The target is the hybrid sensory histidine kinase BarA from Rosistilla.

Target sequence: MNEEHSLRFANALKRLSGDAELLTAMASIVSDDAPEIVTELETQLQAGDTTAIVAAAHKLKGMCSTFEEGHPVSLLEDVIHSARGGAVDEARITYSRCAPEIHELLQEIANLRDG

Starting antibody Fv, numbered sequentially along each chain: VH: EVQLVESGAEVKKPGSSVKVSCKASGGFFSHFIISWVRQAPGQGLEWMGRILIILDITRYAQKFQGRVTITADESTSTAYMELSSLRSEDTAVYYCARLGFYDGFFFMRYWGQGTTVTVSS VL: QSALTQPASVSGSLGQSVTISCTGTSSDIGGYNGVSWYQQHPGKAPNLMIYDSNRASGVSNRFSGSKSGNTASLTISGLQAEDEADYYCSSLLRSGVFVFGGGTKLTVL

The structures and binding effects described here may be plausible, but all are computed and none is measured.

The first trial changes heavy-chain His31 to Leu in CDR-H1, where the histidine rests against target Leu22. The variant ranks worse than the start, which remains the working design. No reliable pose emerges, so the reason is tentative: leucine is a reasonable partner for another leucine, but this site may need histidine's flat ring or polar nitrogens.

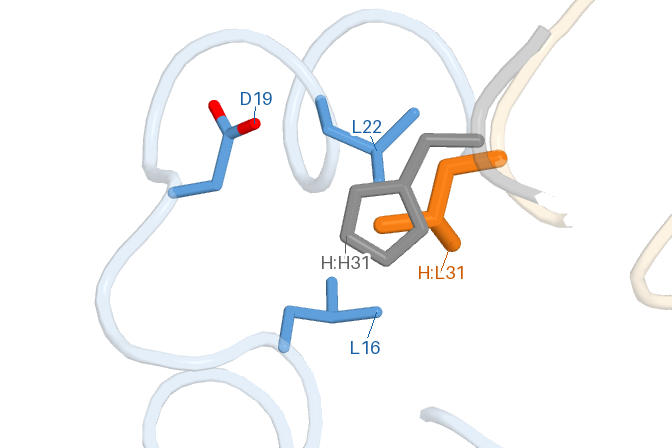
Heavy-chain His31 to Leu, overlaid on the earlier pose, with the old side chain gray, the new one orange, and target Leu16, Asp19 and Leu22 blue. These views use one predicted model apiece and draw its polar contacts as dashes; the text follows the consensus of the predictions, so the two can differ.

Next is heavy-chain Thr58 to Tyr, at a CDR-H2 position that only grazes target Asp33. Predicted binding is reduced. The variant cannot be placed with confidence, although one possibility is that the bulky ring disturbs the neighboring loop residues that meet the target.

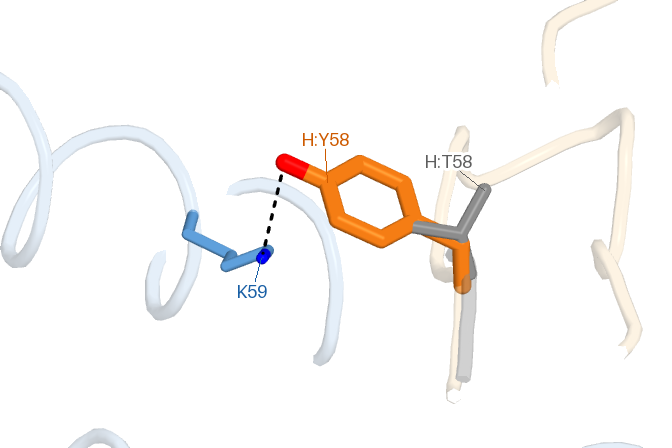
Heavy-chain Thr58 to Tyr, shown with target Lys59.

Heavy-chain Ile57 to Val shortens a CDR-H2 side chain lying against target Asp33 and Met63. Predicted binding is essentially unchanged, and isoleucine stays. Valine reaches the same partners, while heavy-chain Arg50 picks up contact with target Ile29. Isoleucine's extra methyl group apparently contributes little.

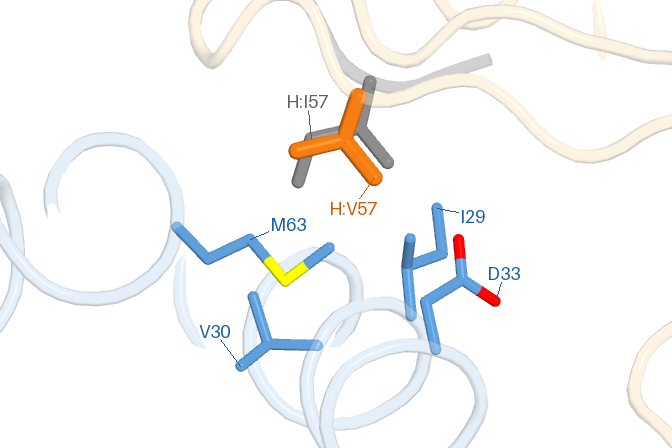
Heavy-chain Ile57 to Val among target Ile29, Val30, Asp33 and Met63.

In the same loop, heavy-chain Leu55 to Met replaces a residue nestled against target Met26 and Met63. It comes out behind in the prediction, and its pose is uncertain. Both side chains are hydrophobic, so the difference may lie in shape and mobility: unbranched methionine has more freedom to lose when it settles into an interface.

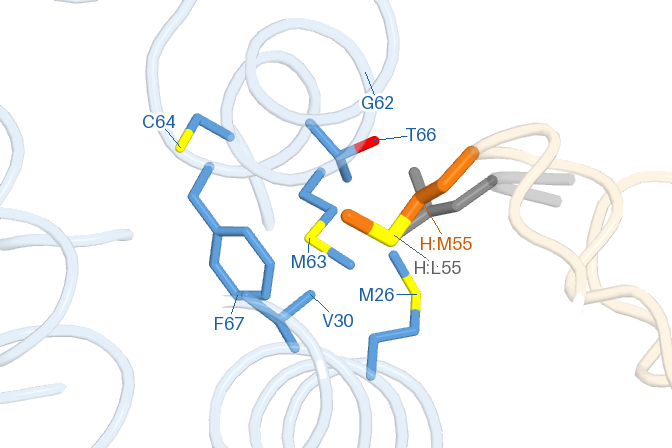
Heavy-chain Leu55 to Met, with target residues including Met26, Val30, Met63 and Thr66.

Heavy-chain Ile57 to Arg puts a positive charge where isoleucine touches target Asp33 and Met63. The result is inferior by the score, and there is no dependable structure to inspect. Arginine could in principle pair with the aspartate, but heavy-chain Arg50 and Arg59 already do so in the working design. Another long, charged side chain may crowd them and suit the methionine poorly.

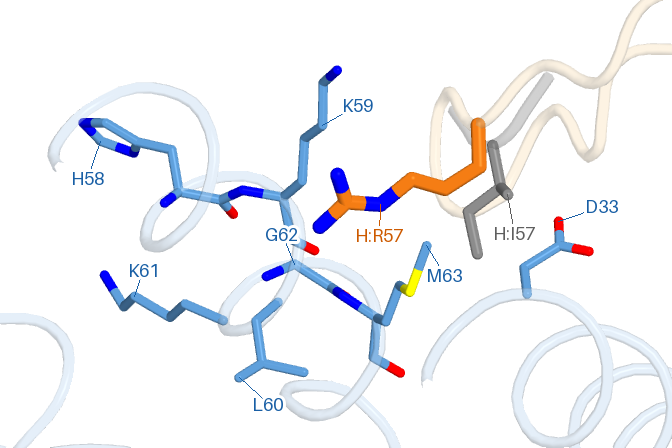
Heavy-chain Ile57 to Arg, overlaid on the earlier pose, with target residues including Asp33, Lys59 and Met63.

Heavy-chain Arg50 to Ala cuts back a CDR-H2 residue that forms a salt bridge with target Asp33. This change is predicted to destabilize the complex. The new binding geometry is unresolved, but alanine has neither the reach nor the charge for that bridge, making its loss the likely cause.

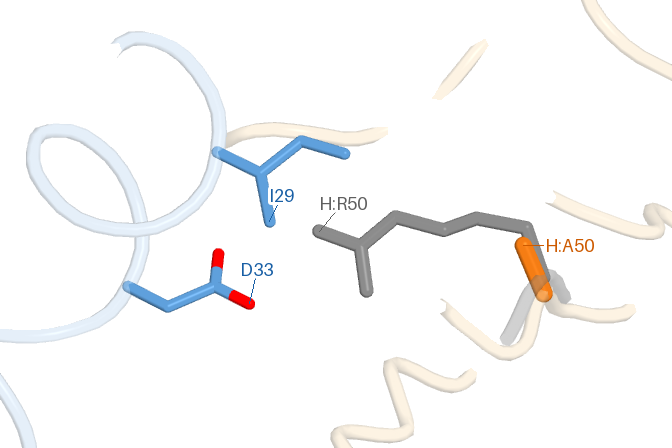
Heavy-chain Arg50 to Ala, overlaid on the earlier pose beside target Ile29 and Asp33.

Back in CDR-H1, heavy-chain Phe28 to Ile alters a residue with no lasting hold on the target. Predicted binding is improved, and this variant becomes the working design. Isoleucine makes no consistent contact either, though heavy-chain Arg50 now leans on target Ile29. That contact also appeared with valine at heavy-chain position 57 without any benefit, so the contacts do not explain the gain.

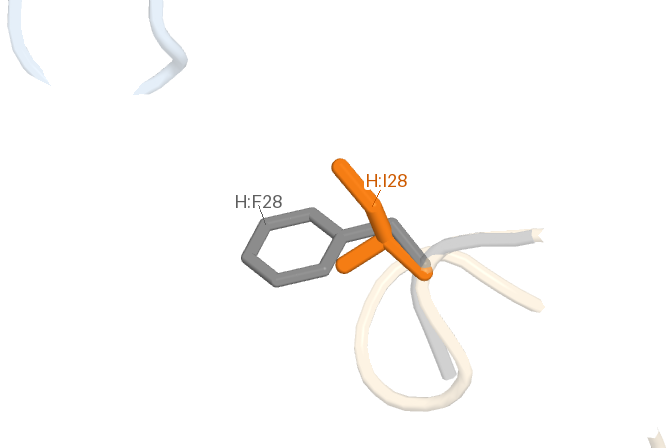
Heavy-chain Phe28 to Ile, with no target residue near enough to draw.

Heavy-chain Met108 to Phe introduces a ring at a CDR-H3 position that does not steadily touch the target. It ranks worse than the working design. Phenylalanine also stays out of regular contact, yet the binding pose shifts. A stiffer, larger residue at the base of the loop may alter how the antibody presents its binding surface.

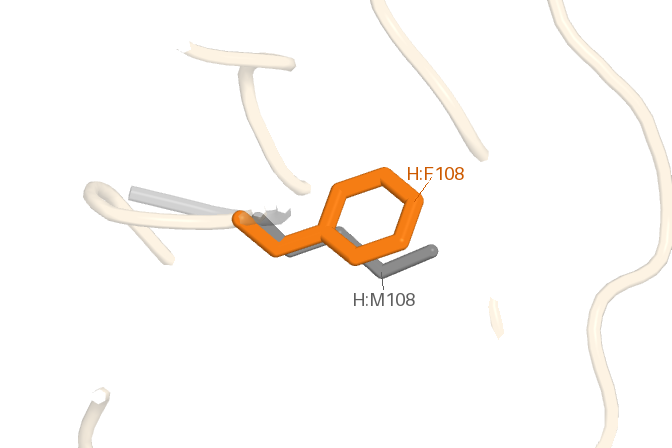
Heavy-chain Met108 to Phe, with the old binder overlaid on the new pose and no target residue near enough to draw.

Heavy-chain Ile57 to Leu moves the branch point of the side chain facing target Asp33 and Met63. The variant comes out ahead in the prediction, and the change is carried forward. Leucine keeps those partners and also reaches target Ile29. With valine neutral and arginine unfavorable, the position seems to prefer a hydrophobic residue, particularly one that branches farther from the backbone.

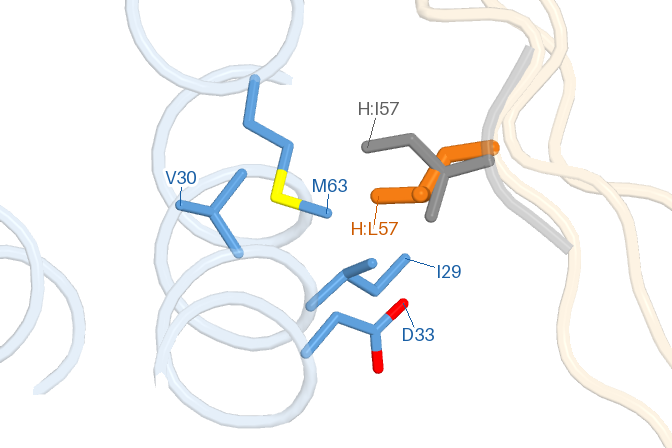
Heavy-chain Ile57 to Leu among target Ile29, Val30, Asp33 and Met63.

In CDR-H3, heavy-chain Gly100 to Pro replaces a residue that just brushes target Glu21. Predicted binding is sharply reduced. Proline has no persistent target contact, and neighboring heavy-chain Phe101 loses its backbone hydrogen bond to target Glu21 and its packing against target Ser28. Glycine permits backbone angles that proline's ring forbids, so the loop probably can no longer take the shape it needs.

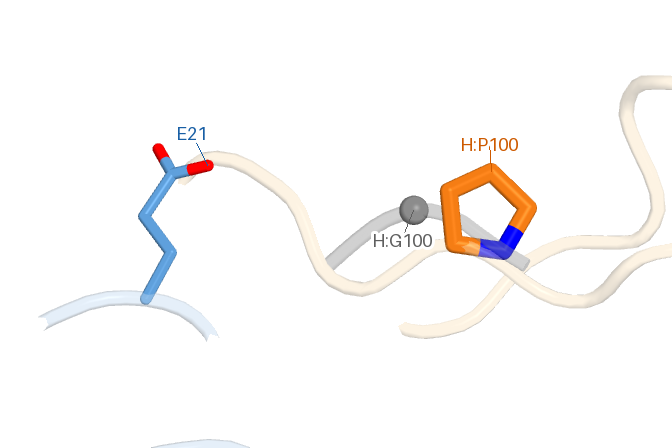
Heavy-chain Gly100 to Pro, shown with target Glu21.

Heavy-chain Ile33 to Leu reshapes a CDR-H1 residue that meets target Ile29. This variant is inferior by the score. Leucine preserves the local contact, but heavy-chain His31 loses a hydrogen bond to target Asp19, and heavy-chain Phe101 loses its backbone bond to target Glu21 and its contact with target Ser28. The swap that helped at position 57 seems here to unsettle the surrounding loops.

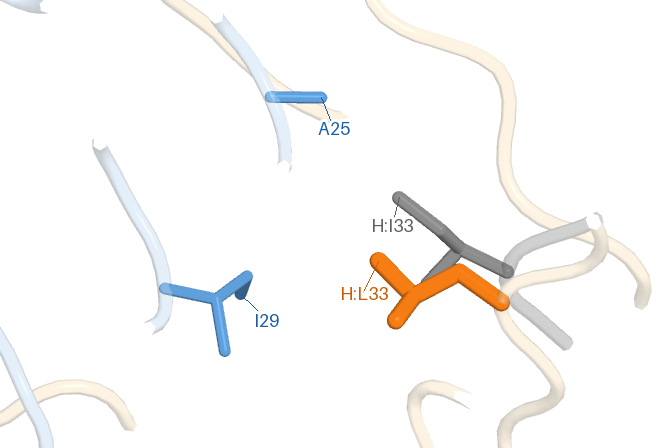
Heavy-chain Ile33 to Leu beside target Ala25 and Ile29.

Heavy-chain Phe101 to His changes a CDR-H3 residue whose ring lies over target Thr24, Ala25 and Ser28 and whose backbone bonds to target Glu21. The two designs rank about level, so phenylalanine stays. Histidine gives up the Ser28 contact, keeps the others and adds a hydrogen bond to Thr24. The polar gain plausibly offsets the lost packing.

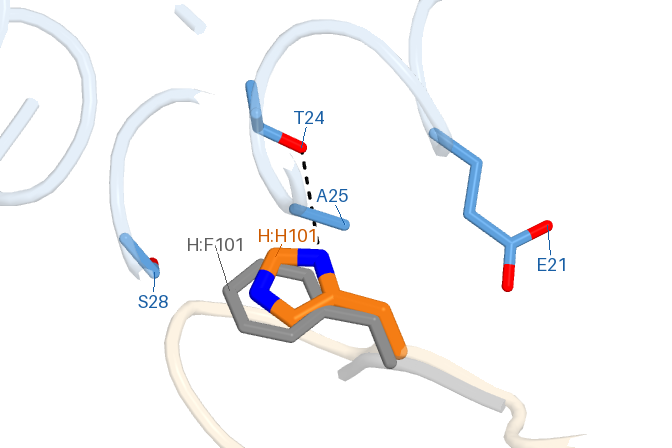
Heavy-chain Phe101 to His with target Glu21, Thr24, Ala25 and Ser28.

Light-chain Gly96 to Ala adds a methyl group in CDR-L3, where glycine makes glancing contact with target Asp32. The variant is superior by the score and becomes the working design. Alanine sits against target Ile29, while light-chain Ser95 now hydrogen-bonds to the backbone of target Ser28 and presses on Ser28 and Ile29. In exchange, heavy-chain Ile33 and Leu57 let go of target Ile29, and heavy-chain Phe101 loses its backbone bond to target Glu21. Alanine may both steady the loop and cover hydrophobic surface, enough to outweigh those losses.

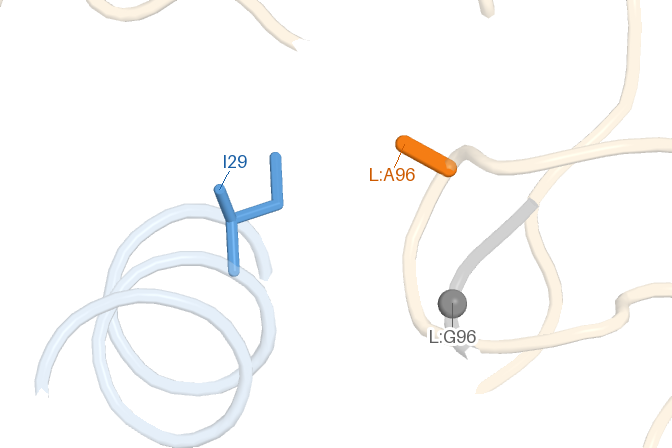
Light-chain Gly96 to Ala beside target Ile29, with the old binder overlaid on the new pose.

Heavy-chain Leu52 to Ile alters a CDR-H2 side chain spanning target Met26 and Ile29. It comes out behind in the prediction. Isoleucine retains only Ile29, heavy-chain Leu57 leaves target Met63, and light-chain Ser95 releases target Ser28. Light-chain Tyr32 gains hydrogen bonds to target Ser28 and Asp32, and light-chain Arg94 gains a salt bridge to target Asp33. These polar additions apparently cannot make up for what is lost, including the packing against the methionines.

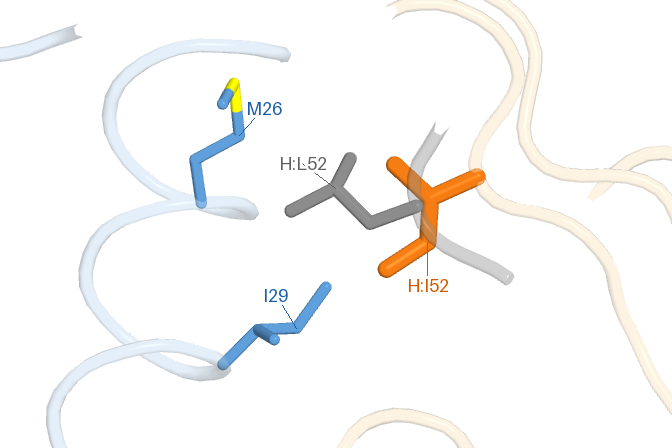
Heavy-chain Leu52 to Ile with target Met26 and Ile29.

Heavy-chain Arg59 to Ala removes the CDR-H2 charge that pairs with target Asp33 and Glu36. Predicted binding is about the same, and the working design keeps arginine. Alanine makes no sustained contact, but light-chain Arg94 forms a salt bridge with target Asp33, which may compensate.

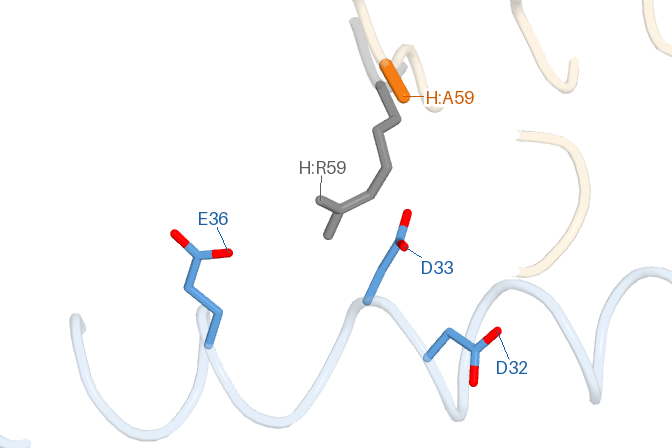
Heavy-chain Arg59 to Ala with target Asp32, Asp33 and Glu36.

Heavy-chain Arg50 to Gln substitutes a neutral, polar side chain for another salt-bridge partner of target Asp33. The variant ranks worse. Glutamine loses the bridge and only skims target Ile29. Since alanine also fell behind here, the position probably needs arginine's charge and reach.

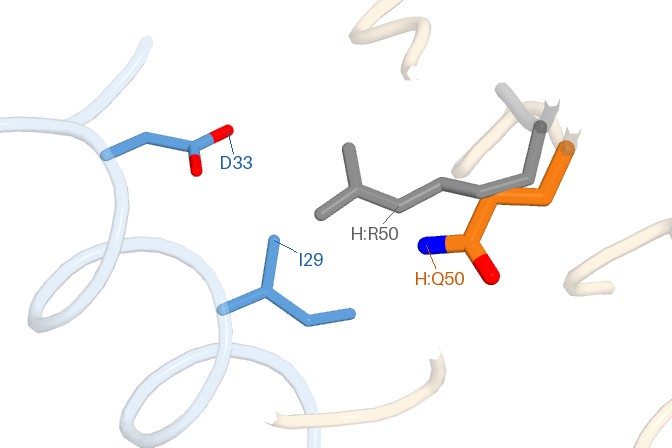
Heavy-chain Arg50 to Gln beside target Ile29 and Asp33.

The best design overall combines heavy-chain Phe28 to Ile, heavy-chain Ile57 to Leu and light-chain Gly96 to Ala. It ranks far better than the start, and its interface is predicted with confidence.

Its sequence: VH: EVQLVESGAEVKKPGSSVKVSCKASGGIFSHFIISWVRQAPGQGLEWMGRILIILDLTRYAQKFQGRVTITADESTSTAYMELSSLRSEDTAVYYCARLGFYDGFFFMRYWGQGTTVTVSS VL: QSALTQPASVSGSLGQSVTISCTGTSSDIGGYNGVSWYQQHPGKAPNLMIYDSNRASGVSNRFSGSKSGNTASLTISGLQAEDEADYYCSSLLRSAVFVFGGGTKLTVL

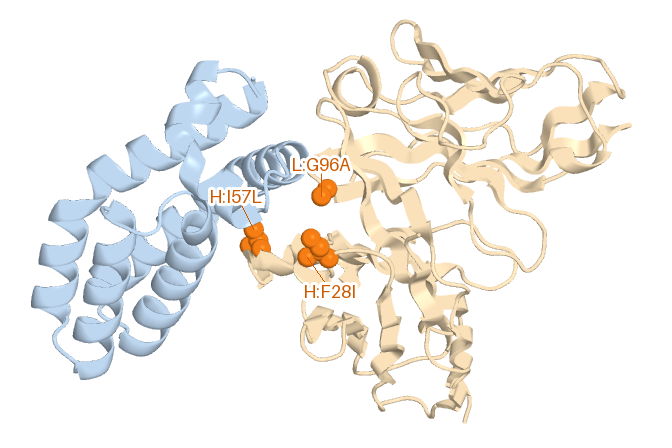
The final complex, with the target pale blue, the binder pale orange and the side chains that differ from the start as orange spheres.

Against this largely helical site, the predictions favor closely fitted hydrophobic side chains over target Met26, Ile29 and Met63. Heavy-chain Leu52, Ile54, Leu55 and Leu57 supply them, joined by the small light-chain Ala96. The rings of heavy-chain His31, Phe101 and Phe106 extend the interface along the target helix from Glu21 to Ile29, with histidine also tolerated at 101. At the target's acidic patch, the predictions favor arginine at heavy-chain position 50 to pair with Asp33, while heavy-chain Arg59 appears dispensable. Light-chain Ser95 adds hydrogen bonds to target Ser28 and Asp32. Away from direct contact, heavy-chain position 28 fares better as isoleucine than as phenylalanine.

In the heavy chain, the predictions argue most strongly against proline in place of Gly100. They also disfavor losing the charge at 50, arginine at 57, leucine at 31, and the aromatic replacements tried at 58 and 108. Even conservative swaps of Ile33, Leu52 and Leu55 reduce predicted binding, which suggests that these positions need the right shape as well as hydrophobic character.